Scientist: What surface of the target, a ferritin-like diiron domain-containing protein, does this 64-residue minibinder cover?

The target is: MKDLKGTKTEKNLMEAFAGESQARNKYTYFASKAKKEGYEQIASIFLETAENEKEHAKLHFKKLEGIGNTIDNLKAAAAGENFEWTEMYPRMAKDAREEGFEEIAKMFEGIAEIEKGHEARYQKLLKI

The starting binder is: SRPLTAEELFRRAVEENEEGRFEEFVDYAFRAFVRASGLLERRIYLLRFVVYWGIGYPAYARSR

Structure prediction before any mutation:
Amino acid sequence: MKDLKGTKTEKNLMEAFAGESQARNKYTYFASKAKKEGYEQIASIFLETAENEKEHAKLHFKKLEGIGNTIDNLKAAAAGENFEWTEMYPRMAKDAREEGFEEIAKMFEGIAEIEKGHEARYQKLLKI
Amino acid sequence: SRPLTAEELFRRAVEENEEGRFEEFVDYAFRAFVRASGLLERRIYLLRFVVYWGIGYPAYARSR
Repeated sequence: MKDLKGTKTEKNLMEAFAGESQARNKYTYFASKAKKEGYEQIASIFLETAENEKEHAKLHFKKLEGIGNTIDNLKAAAAGENFEWTEMYPRMAKDAREEGFEEIAKMFEGIAEIEKGHEARYQKLLKI
Repeated sequence: SRPLTAEELFRRAVEENEEGRFEEFVDYAFRAFVRASGLLERRIYLLRFVVYWGIGYPAYARSR
């Protein structure tokens, strides 16, 4: 019954969600490399670990009330995509270009265009 | 002076992240998450935090 709002525990949940989410993705990439190198058992272990990290991240996300009904989730997803393509990726592309990383700048711009399409798709679903 | 809004707090978090001050980034982002005025806004700040966390964490982890 104790309120989580503003507590160290809530902050720790927020950090754990971010860390577990990143670790899950990382382990899937490690598994792909292990498989390409012929280490099938190691690849399976990385995938199993990735699944565990996903489940851990879900536990934290639920405690943070990150999952609502489908309409709520579509709204949150659309807002996230909008931020990424209108603010985050354009800034990152500009910085990369100014620093001479033209290929990386183009990658960020390409990803921004993809996120714009994702937002449009979510907004369309919200109209149904 | 008046308390910062959630938006002002998150903008400050991004600035700290850009300056390489990862722990300050986390603190300001959490404060924005706490200040948010409803569940949708809390979810937005949480998801933004995850994105920026991934940006700042690799360099922070390497420096530790």

Colleague: It covers a mostly helical face, where nonpolar target residues such as Met14, Phe17, Leu64 and Phe83 lie among charged ones such as Glu10, Lys11, Asp72 and Arg91. All structures and outcomes here are computed predictions, not measurements.

Scientist: Each trial is compared with the incumbent, the best design so far. The first pairs R42E and I44L in binder helix 3, where Arg42 forms a salt bridge with target Glu10 and Ile44 rests on target Ala79. How well does this version bind?

Colleague: Probably far less well, so the starting design stays. No reliable pose emerges. Glu42 may repel target Glu10, but the effects of the two substitutions can't be separated.

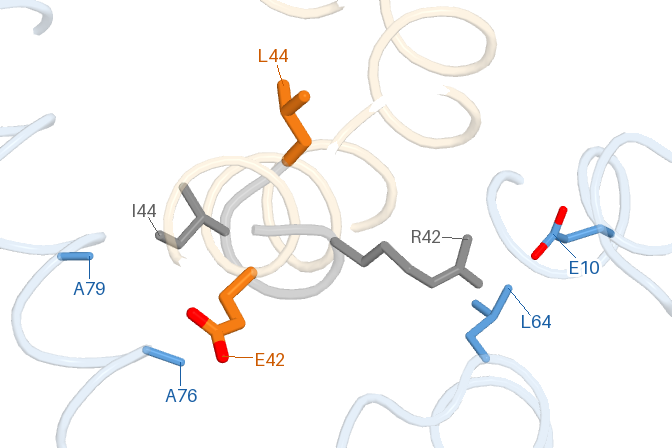
R42E and I44L laid onto the earlier pose near target Glu10, Leu64, Ala76 and Ala79, with old side chains gray, new ones orange and target residues blue. Here and below, any dashes link polar atoms that lie close in one sampled model; only those that persist from model to model count as bonds in the text.

Scientist: Also in helix 3, Val50 touches target Phe17 and Ala18, while Gly54 grazes target Gln22. Is it true that V50M with G54Q would impair recognition?

Colleague: No, predicted recognition improves, and both carry forward. Met50 keeps those contacts and adds target Ser21, while Gln54 settles against target Gln22. The longer side chains probably fill spare room, though either could be responsible.

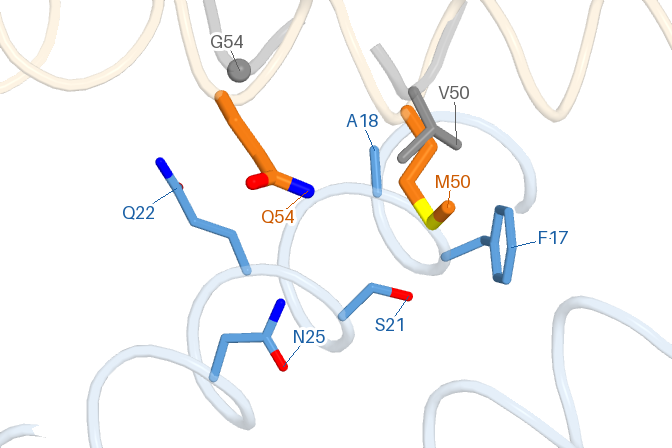
V50M and G54Q beside target Phe17, Ala18, Ser21 and Gln22.

Scientist: Val26, in binder helix 2, leans on target Glu15. If we make V26I, do we lose affinity?

Colleague: No, predicted affinity is about the same, and the incumbent stays. Ile26 meets the same glutamate, so its extra carbon seems to add little.

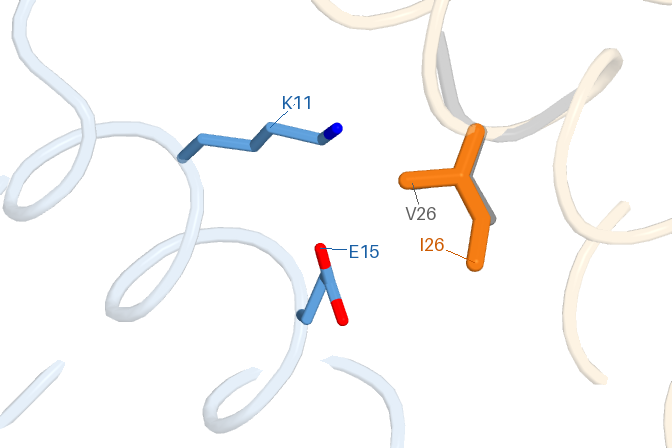
V26I beside target Lys11 and Glu15.

Scientist: Glu18, in binder helix 1, forms a salt bridge with target Arg91 but also lies near target Asp95. How is binding after E18W?

Colleague: Probably better, and this becomes the incumbent. Trp18 lies against target Arg91 and Met92, while binder Glu15 takes up a salt bridge with that arginine. The gain plausibly comes from adding a broad packing surface and removing repulsion from target Asp95, while still pairing the arginine's charge.

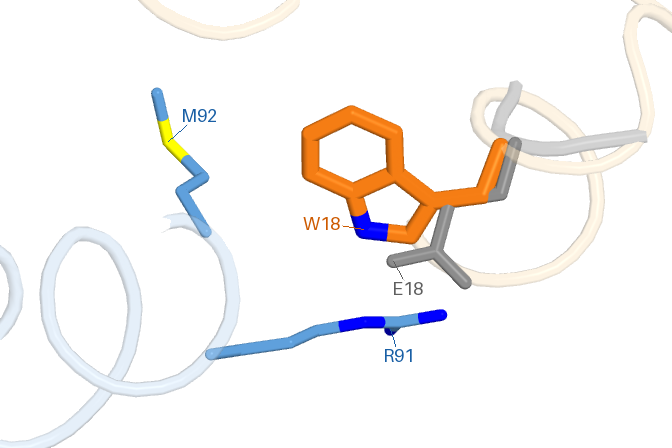
E18W beside target Arg91 and Met92.

Scientist: With Trp18 in place, binder Val26 still touches target Glu15. Would V26I now impair recognition?

Colleague: No, modelled recognition holds steady, and valine stays. Ile26 keeps that contact, and binder Tyr57 gains one with target Gln22, without evident benefit.

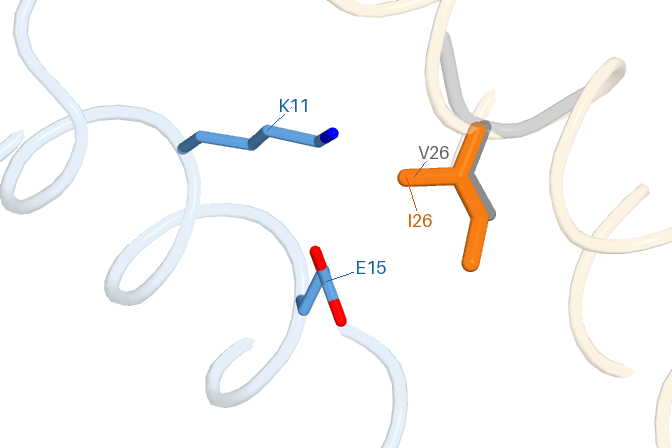
V26I near target Lys11 and Glu15.

Scientist: Arg48, in binder helix 3, lies against target Phe83. Does R48Y cost affinity?

Colleague: Yes, predicted affinity falls sharply, so arginine stays. Tyr48 still touches Phe83, but binder Glu15 loses its salt bridge to target Arg91, binder Leu46 loses target Met14, and binder Tyr52 loses target Met88. The rigid ring may shift how the binder sits, where a flexible arginine could adapt.

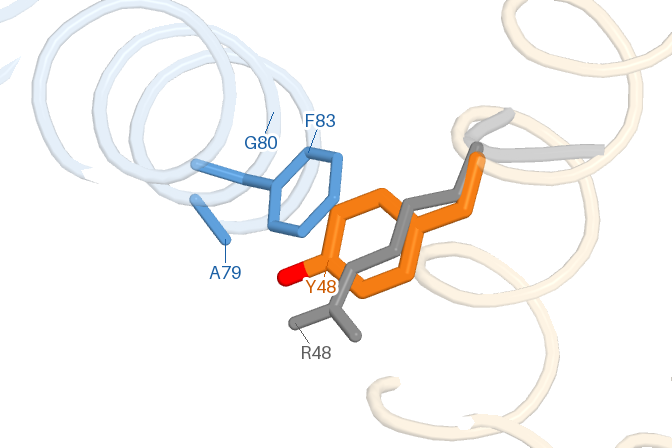
R48Y beside target Ala79, Gly80 and Phe83.

Scientist: Ala29, in binder helix 2, only brushes target Met14. How well does the design bind after A29M?

Colleague: Probably better, and Met29 is carried forward. It too hardly reaches Met14. Elsewhere, binder Phe10 gains target Phe83 and binder Tyr57 gains target Gln22, while binder Leu46 loses target Met14. The methionine's own contacts don't explain the result; it may adjust packing among the binder's helices.

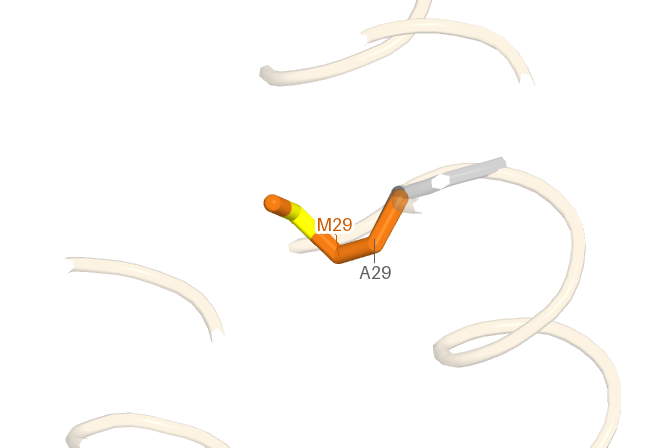
A29M, with no target residue close enough to be drawn.

Scientist: Back to binder Arg42 and its salt bridge with target Glu10. R42L would impair recognition: true?

Colleague: True, the predicted loss is large, and the incumbent stands. Leu42 makes no stable target contact. Binder Ile44 picks up target Ala76, but binder Trp53 loses a hydrogen bond to target Gln22. Leucine is shorter and uncharged, so the missing salt bridge is the likely cause.

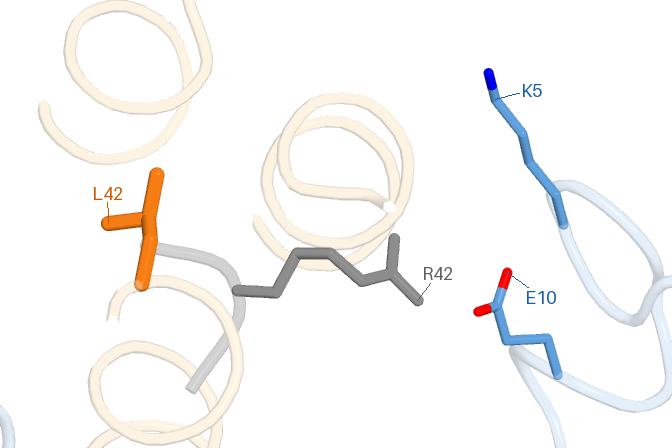
R42L near target Lys5 and Glu10.

Scientist: If R42W replaces that same partner of target Glu10, do we lose affinity?

Colleague: Yes, expected affinity drops steeply, and no dependable pose is found. Arg42 stays. Neither leucine nor a large aromatic stands in for it, which suggests that its positive charge matters more than its bulk. The earlier pair containing R42E fits that reading.

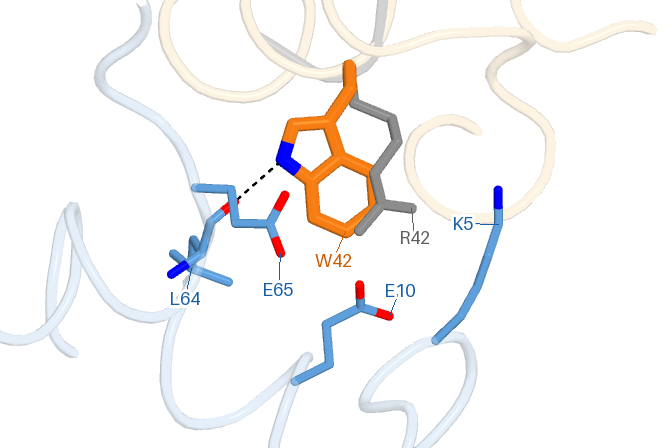
R42W near target Lys5, Glu10, Leu64 and Glu65.

Scientist: Next door, binder Arg43 hydrogen-bonds to the backbone of target Glu65, touches target Gly66 and forms a salt bridge with target Asp72. How is binding after R43L?

Colleague: Probably much weaker, so it isn't kept. Leu43 touches target Gly66 and Ala76, and binder Leu46 regains target Met14, but the hydrogen bond and salt bridge are gone. Nonpolar contact apparently can't replace arginine's polar grip on this loop and the nearby helix.

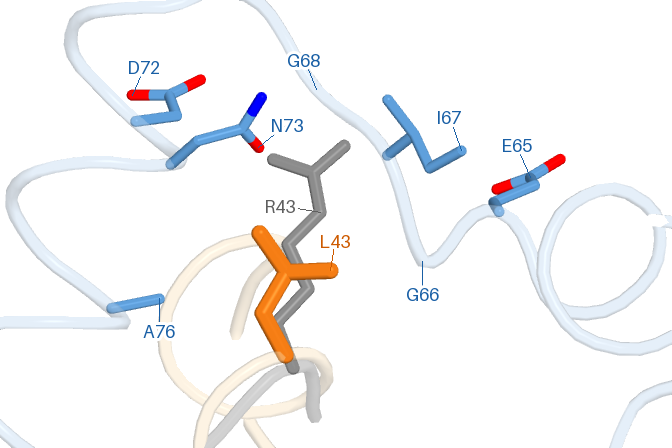
R43L beside target Glu65, Gly66, Asp72 and Ala76.

Scientist: Take E15D with R43H. Glu15, in binder helix 1, pairs with target Arg91, and binder Arg43 holds target Glu65, Gly66 and Asp72. Would recognition suffer?

Colleague: Yes, severely in the prediction, and neither is adopted. The pose becomes uncertain. Both replacements are shorter, and histidine is mostly neutral, so both salt bridges could be lost, but I can't divide the blame.

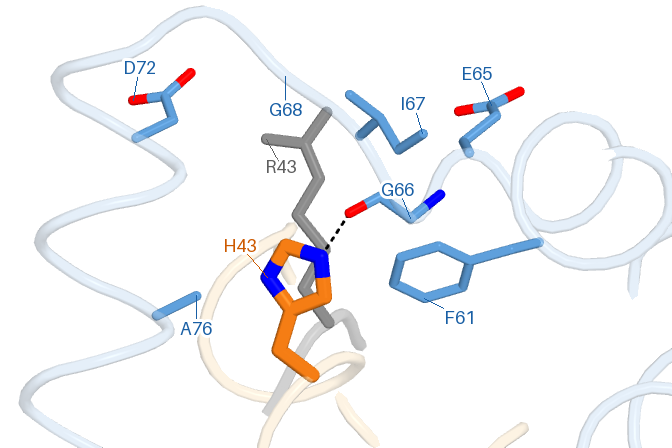
R43H near target Glu65, Gly66, Asp72 and Ala76.

Scientist: Phe30, in binder helix 2, covers target Gly6, Glu10, Lys11 and Met14. Do we lose affinity with F30D?

Colleague: Yes, predicted affinity falls a long way, so Phe30 remains. The variant can't be placed with confidence. Aspartate presumably gives up the ring's broad packing and brings a negative charge near target Glu10.

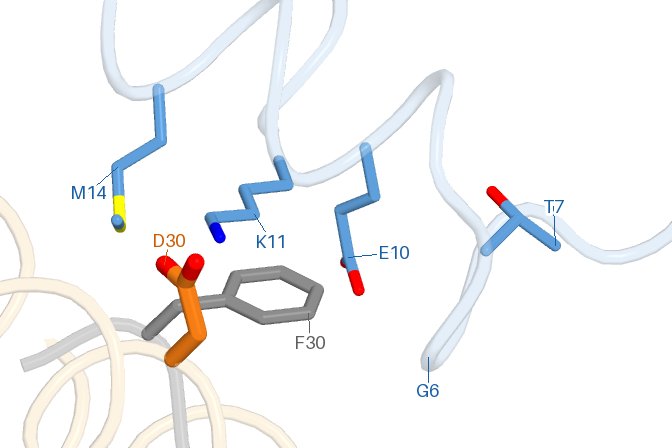
F30D laid onto the earlier pose near target Gly6, Glu10, Lys11 and Met14.

Scientist: Tyr57, in binder helix 3, rests on target Gln22. How well does the Y57L variant bind?

Colleague: Probably less well, and tyrosine stays. Leu57 scarcely reaches the glutamine, which suggests that the longer, flatter side chain is better at spanning this gap.

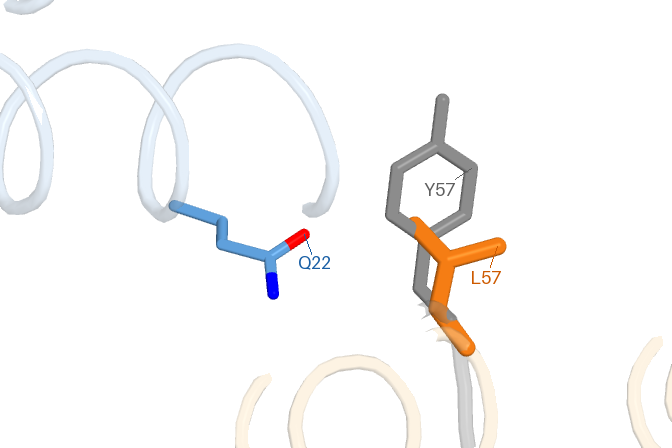
Y57L beside target Gln22.

Scientist: Leu47, within binder helix 3, sits against target Ala76. Is it true that L47P would impair recognition?

Colleague: True, modelled recognition is far poorer, and the incumbent holds. Pro47 has no consistent target contact. Proline also lacks the backbone hydrogen needed for helical hydrogen bonding, so it may distort the helix that supplies most of the interface.

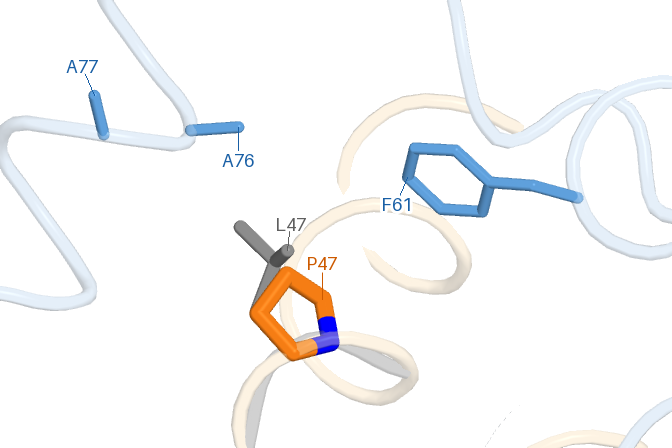
L47P near target Phe61, Ala76 and Ala77.

Scientist: Its neighbor, binder Leu46, touches target Phe61 and Leu64. If we make L46F, does affinity drop?

Colleague: Yes, a large drop is predicted, so leucine stays. Phe46 keeps those contacts and adds target Met14 and Phe17. However, binder Met50 trades target Ser21 for Ala18, binder Phe49 loses target Glu15, and binder Trp53 loses its hydrogen bond to target Gln22. The ring may act as a wedge, gaining local contact while unsettling the rest of the helix.

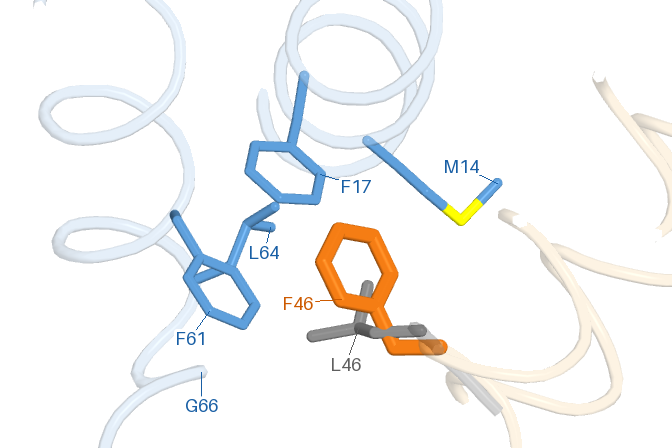
L46F among target Met14, Phe17, Phe61 and Leu64.

Scientist: In the incumbent carrying Met29, binder Val26 still leans on target Glu15. How is binding after V26I here?

Colleague: Probably about as good as before, so it isn't adopted. Ile26 keeps the contact, and binder Ile55 gains target Met92. The position seems to accept either branched side chain.

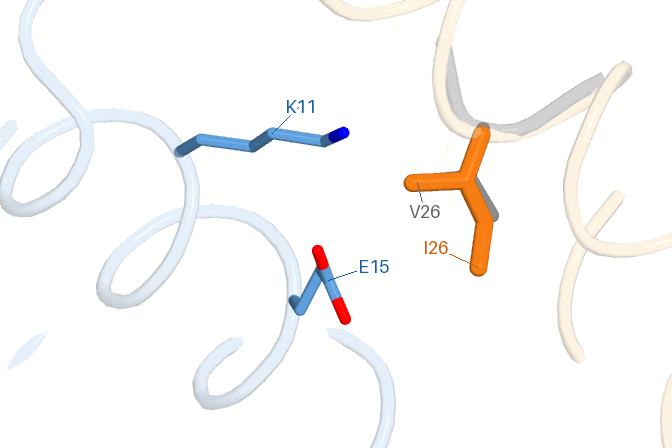
V26I alongside target Lys11 and Glu15.

Scientist: Which design is best overall?

Colleague: The one carrying E18W, A29M, V50M and G54Q. It is predicted to bind far better than the start, with a confidently modelled interface.

Its sequence is: SRPLTAEELFRRAVEENWEGRFEEFVDYMFRAFVRASGLLERRIYLLRFMVYWQIGYPAYARSR

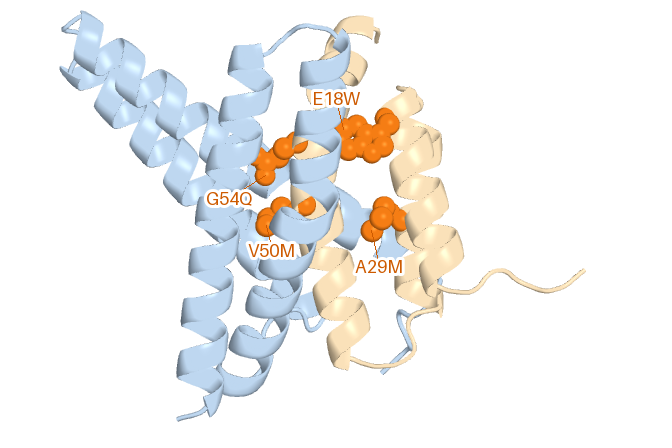
The whole final complex, with the target pale blue, the binder pale orange and the side chains changed by E18W, A29M, V50M and G54Q as orange spheres.

Scientist: So what does this target want from a binder?

Colleague: The predictions favor arginines at binder positions 42 and 43, facing target Glu10 and Asp72, beside well-fitted nonpolar packing. That means an aromatic Phe30 over target Met14, Leu46 against target Phe61 and Leu64, and a helix-friendly Leu47 on target Ala76.

They also favor binder Trp18 against target Arg91, with binder Glu15 supplying the salt bridge, and a flexible Arg48 on target Phe83. Around target Ser21 and Gln22, they favor reach, from binder Met50 and Gln54 as a pair and from Tyr57. Binder Met29 seems to help indirectly, while position 26 takes valine or isoleucine.

They argue against removing the positive charge at binder position 42 or 43, putting aspartate at 30 or proline at 47, and introducing phenylalanine at 46 or tyrosine at 48, where a ring can keep its own contacts yet cost others across the interface.